The target is a biotin-requiring enzyme domain protein from Verrucomicrobiota.

Target sequence: MKYETTAGSDTYIIEVDDDGSVVIDGKSVDCDFQQQSTDPNLYSLLLDKQSYDLRITDQDEALNVLIEGDNIEVKVTDERSRRLAGIKKKLGQGDGDILLKAPMPGLIIDTLVKKGDQVQLDQPLVILESMKMHNEFKAPRNAVVKELRVKKGDKVQRNETMVILS

Starting binder sequence: SLDFEEEFRRMRRRMEEARRAGDERSLRILQVLYGIGRAFRERAERGGEEARREAERFLNVMRAMTAYEERRARRRQ

Predicted starting complex, target first:
Amino acid sequence: MKYETTAGSDTYIIEVDDDGSVVIDGKSVDCDFQQQSTDPNLYSLLLDKQSYDLRITDQDEALNVLIEGDNIEVKVTDERSRRLAGIKKKLGQGDGDILLKAPMPGLIIDTLVKKGDQVQLDQPLVILESMKMHNEFKAPRNAVVKELRVKKGDKVQRNETMVILS
Amino acid sequence: SLDFEEEFRRMRRRMEEARRAGDERSLRILQVLYGIGRAFRERAERGGEEARREAERFLNVMRAMTAYEERRARRRQ
């Protein structure tokens, strides 16, 4: 199948065959996409000789993404859901405590903050090792550390709360 | 599933930004994801429940990778 897309005034032809091979403007690109059988939230990608292992979990109206040592929140909101979220924020219901939860089982490599610390947006808080990668968990906004529930060397389970921010 | 068109629009905007910035890596990654995403949507439109679920999972992969490539591009500068 051939697909056309544009970036500005430039046009690109992307061909995807039934076997999943990809050709961009006549040049073949190595790619592979697999969901792991042992954990359906885990994916392995090969995209143009770049390998990625990523974990994607749903959290309300967002995705929590672990990839290449980063934890990224990706908001997924249609127009209707965004309007409802805006109403809740105006009523002050959207500014409660933030629970930072482990998205998968792992080992706490380091804790970079302690109870009472004031933290800024994107400040690293905790380092979790899972699947032979360490992942930095960062503050999603300016906040104060209300609780630190983990310490270096702790093993955590999926959905275990590591840090509470207020 | 209906959100594929929105994500395709976001991906095209990111491709334009990557091209303007000379970021060939991000542009290539987004192009691959765009093509595979188009193929997944097409299969979901003519396939059954399993094809639709596979397409929805890949839509989330597209969202994740688009966000990651944007963050990576900022760090490159």

All structures and binding outcomes described here were predicted computationally, not measured.

The first variant combined F58D and M65Y in the binder's third helix. Phe58 had rested on target Phe33, and Met65 on target Leu45, Tyr52, Leu54 and Ile67. Relative to the starting design, the pair made the predicted interaction much weaker. No reliable bound structure emerged. A charge against an aromatic ring or a rigid ring in methionine's place could each have been responsible.

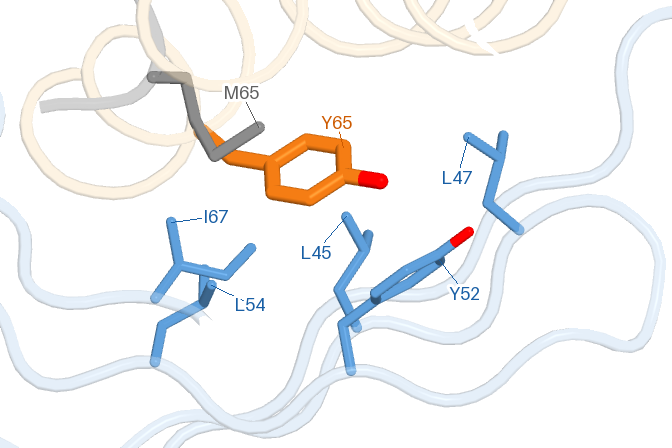
M65Y beside target Leu45, Tyr52, Leu54 and Ile67, with the old side chain gray, the new one orange and target residues blue. Dashes in these pictures mark polar contacts in a single prediction; only those that persist from model to model count as bonds in the text.

G35I added a side chain in the second helix, where glycine had only grazed target Tyr3, Ile14 and Val16. When it was introduced, predicted binding declined sharply. The complex could not be modelled with confidence, perhaps because the helix lay too close to the target's strands to admit isoleucine.

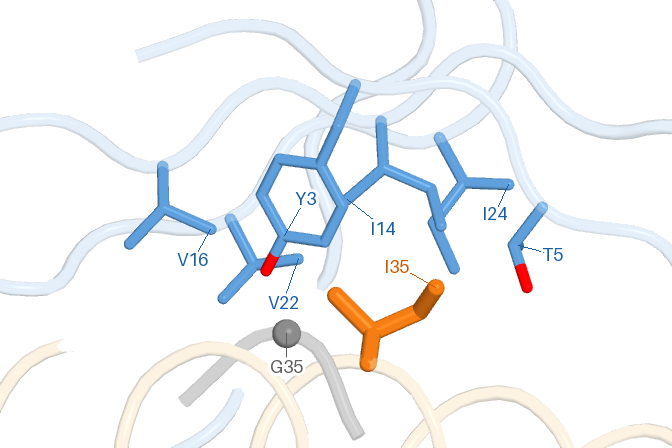
G35I with target Tyr3, Ile14, Val16 and Val22.

V61F and Y68L changed the third helix. Val61 had touched target Phe33, Tyr43, Leu45 and Ile56, while Tyr68 lay against target Tyr52, Ile67, Glu68 and Ile72. In this variant, predicted recognition was poorer than in the parent, still the starting design. The binder's placement was uncertain. Phenylalanine may have crowded valine's site, or leucine may have covered less surface than tyrosine.

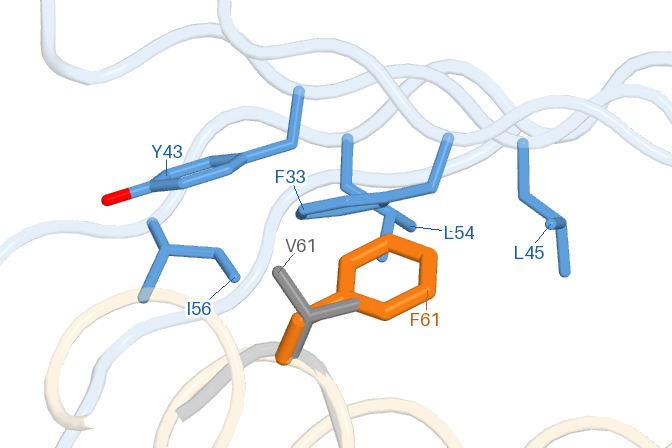
V61F among target Phe33, Tyr43, Leu45 and Ile56.

I29L altered a second-helix residue that touched target Leu47. Its predicted effect was favorable, and the variant became the parent. Leu29 kept that contact and also reached target Tyr52, suggesting that branching farther from the backbone suited this hydrophobic patch. Elsewhere, binder Arg71 gained a salt bridge to target Asp122, and binder Val61 lost contact with target Leu45.

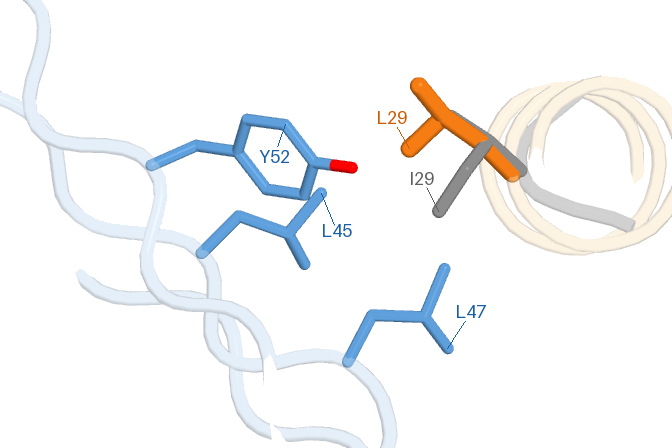
I29L next to target Leu45, Leu47 and Tyr52.

G35V replaced the glycine lying close to target Tyr3, Ile14 and Val16. On this prediction, the change would make binding much weaker. No dependable complex was obtained. Valine and isoleucine both branch near the backbone, so a shortage of room would explain both results.

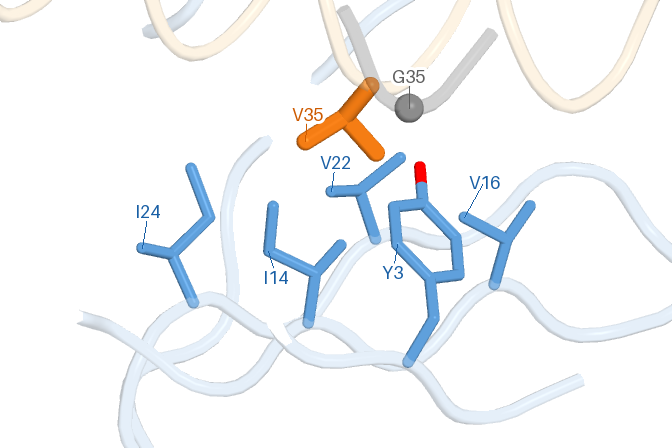
G35V facing target Tyr3, Ile14 and Val16.

L27M and V32A came together in the second helix, where Leu27 had contacted target Tyr12 and Val32 had contacted target Cys31. Relative to the parent, they made the predicted interaction far weaker. The binding arrangement was unresolved. Alanine may have left a hydrophobic gap, although the more flexible methionine could also have contributed.

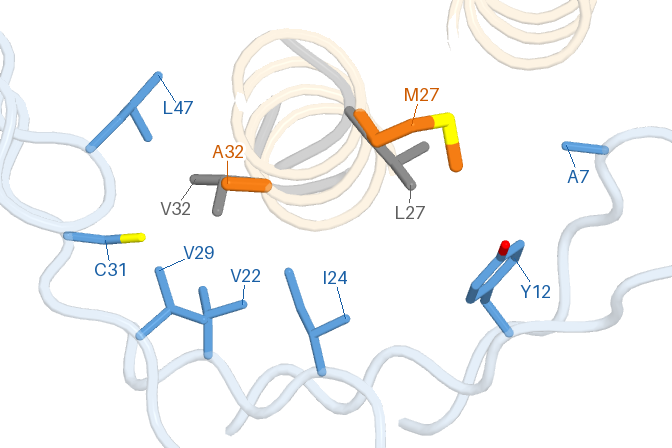
V32A and L27M with target Tyr12, Val29, Cys31 and Leu47.

R38E reversed a charge beside target Tyr3, and N60I replaced a polar third-helix residue touching target Leu63. With both introduced, predicted binding declined steeply. Each new residue kept its partner, and binder Tyr68 gained target Asp70. However, binder Val32, Ile36 and Val61 lost contact with target Cys31, Val22 and Tyr43, respectively. The hydrophobic face may have loosened, though neither change's own contacts explained why.

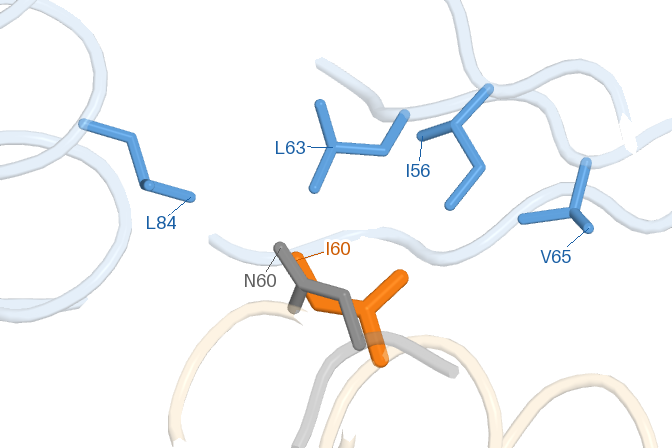
N60I near target Ile56, Leu63 and Val65.

Q31L was paired with R38E in the second helix. Gln31 had lain against target Tyr12 and Ile24, and Arg38 against target Tyr3. In this variant, predicted recognition was improved over the parent, and both changes were carried forward. Leu31 added target Ile14 to glutamine's contacts and Glu38 stayed on Tyr3, while binder Phe40 lost target Phe33. Leucine plausibly matched this nonpolar surface better than an amide, but this variant alone could not separate the changes.

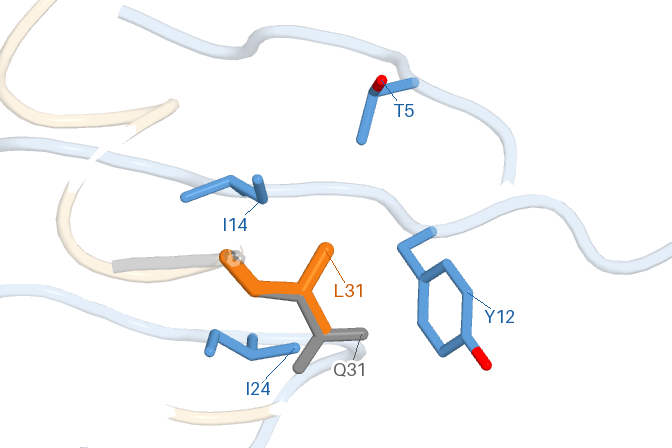
Q31L with target Tyr12, Ile14 and Ile24, the old binder superimposed on the new pose.

N60Y and R71W put aromatic rings in the third helix, replacing residues that touched target Leu63 and Ile72, respectively. The predicted effect was unfavorable. Both contacts persisted, Tyr60 formed a hydrogen bond to target Asp58, and Trp71 reached target Asp70. Among other shifts, binder Phe40 regained target Phe33, while binder Ile36 lost target Val22 and binder Glu42 no longer rested on target Tyr3. The larger rings may have shifted the binder enough to outweigh their local gains.

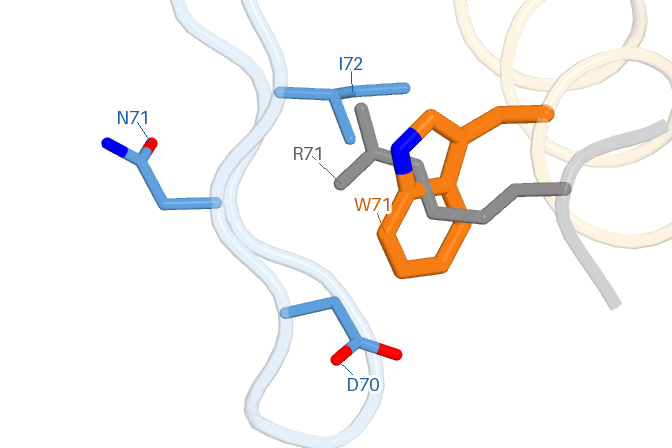
R71W beside target Asp70, Asn71 and Ile72.

R25V and R71L removed two binder arginines. Arg25, in the second helix, had hydrogen-bonded to target Tyr52, and Arg71 had touched target Ile72. On this prediction, the pair would make binding essentially no different, so the parent was kept. Val25 made no consistent contact, Leu71 met target Asp70 and Ile72, and binder Glu42 again came off target Tyr3. Either neither arginine mattered much or the effects cancelled.

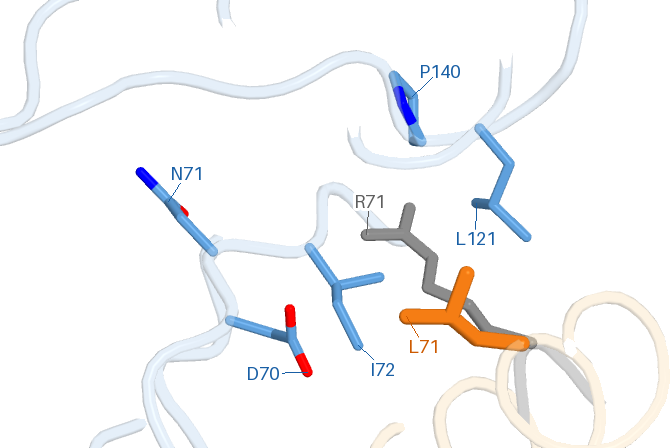
R71L with target Asp70, Asn71 and Ile72.

L31Q restored glutamine where leucine had touched target Tyr12, Ile14 and Ile24. Relative to the parent, it made the predicted interaction much weaker. Gln31 lost Ile14, and binder Arg19 lost its contact and backbone hydrogen bond with target Ala7, although binder Val32 gained target Leu47. Because Glu38 remained, this variant isolated the value of Leu31, probably its fuller hydrophobic contact. It gave no evidence that R38E had helped.

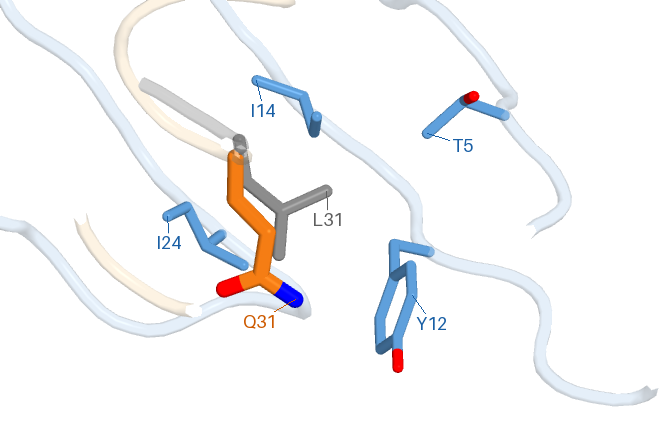
L31Q against target Tyr12, Ile14 and Ile24.

R28E and F58L were tried together. Arg28, in the second helix, had touched target Val29 and formed a salt bridge with target Asp48, while Phe58 rested on target Phe33. When the pair was introduced, predicted binding declined. Glu28 kept Val29 but placed a negative charge near Asp48, and Leu58 still met Phe33. Contacts gained elsewhere, including binder Met65 with target Leu45, did not compensate. Repulsion was a likely cause, though losing the aromatic ring may also have mattered.

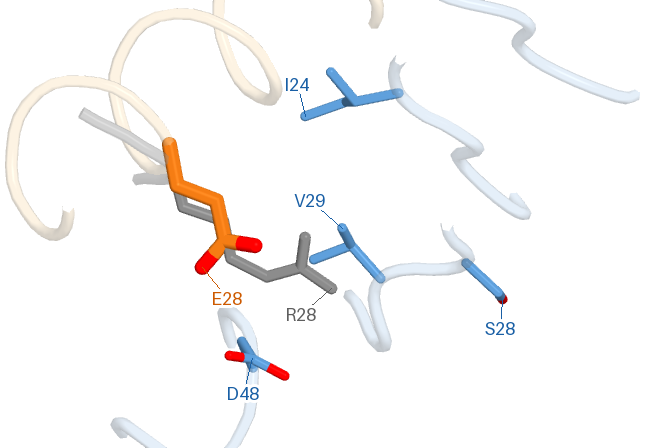
R28E near target Val29 and Asp48.

V61A and R63D shortened two third-helix side chains. Val61 had contacted target Phe33 and Tyr43, and Arg63 had lain along target Leu63 and Val76. In this variant, predicted recognition was far poorer than in the parent. Ala61 only brushed target Leu54 and Ile56, and Asp63 had no lasting partner. Despite gains elsewhere, binder Ala64 and Met65 also lost target Ile56 and Ile67, respectively. The shorter side chains probably left this helix poorly seated.

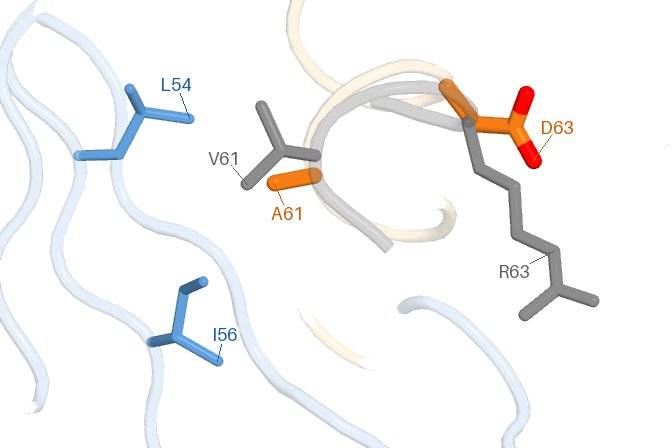
V61A and R63D with target Leu54 and Ile56, the old binder superimposed on the new pose.

M15V changed a first-helix residue in light contact with target Thr5, Thr6 and Ala7, while E38D shortened the one resting on target Tyr3. The predicted effect was strongly unfavorable. With no trustworthy complex, contacts could not explain it. Valine and aspartate both favor helices less than the residues they replaced, so the binder's own fold may have suffered.

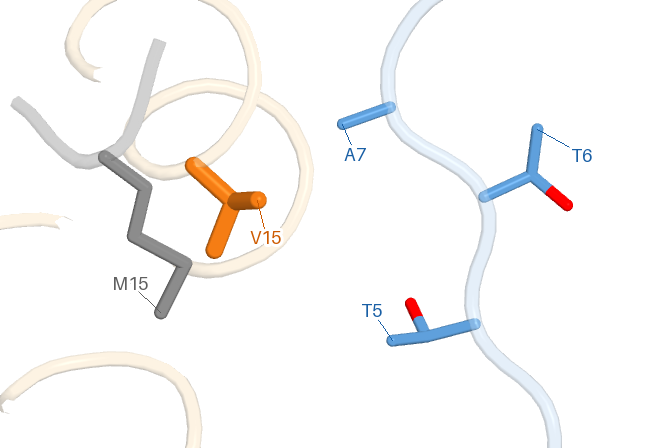
M15V alongside target Thr5, Thr6 and Ala7.

I36W enlarged a second-helix residue touching target Val22, and R74L replaced a third-helix residue with no regular target contact. On this prediction, the pair would make binding stronger, and both were kept. Trp36 spread across target Val22, Cys31, Asp32, Phe33 and Leu45 and hydrogen-bonded to the backbone of target Gly20. Binder Glu6 also gained a salt bridge to target Arg82, and binder Met65 regained target Leu45. Leu74 remained off the interface, so tryptophan's broad ring and hydrogen-bond donor were the likelier cause, though it was never tested alone.

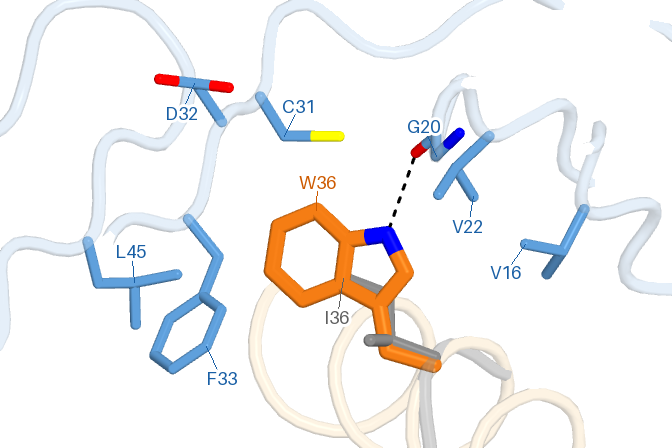
I36W among target Gly20, Val22, Cys31, Asp32, Phe33 and Leu45.

That variant was the best overall, carrying I29L, Q31L, I36W, R38E and R74L. It was predicted to bind far better than the starting design, with a confidently modelled interface.

Final binder sequence: SLDFEEEFRRMRRRMEEARRAGDERSLRLLLVLYGWGEAFRERAERGGEEARREAERFLNVMRAMTAYEERRALRRQ

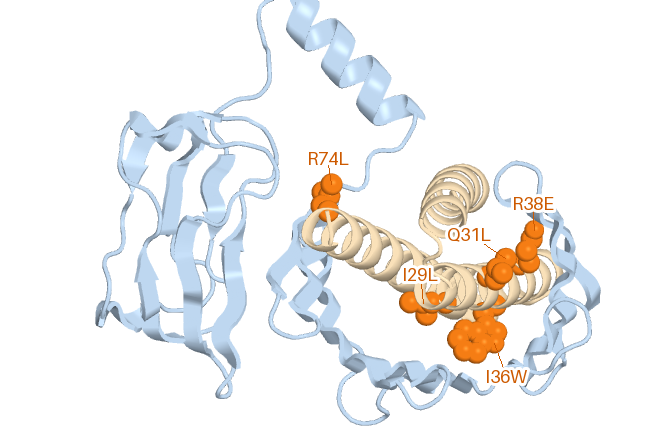
The final complex, with the target pale blue, the binder pale orange and the side chains that differ from the start as orange spheres.

For this target, the predictions favor close hydrophobic contact between the binder's second and third helices and the target's strands. Single changes supported leucine at binder position 31, against target Tyr12, Ile14 and Ile24, and leucine at 29, beside target Leu47. They also favored glycine at 35 over valine or isoleucine. Paired changes gave less certain support for tryptophan at 36, reaching from target Val22 to Phe33, and for keeping binder Val32, Phe58, Val61, Met65 and Tyr68 on the hydrophobic face.

Around that face, the predictions favor a positive side chain at binder position 28, opposite target Asp48, and a long one at 63, along target Leu63 and Val76. Binder positions 25 and 71 appeared more tolerant, and the value of Glu38 and Leu74 remained unproven. The changes to avoid on these predictions are branched side chains at 35, glutamine at 31 and, more tentatively, a negative charge at 28 or 58, alanine at 32 or 61, and bulkier residues at 60 or 61.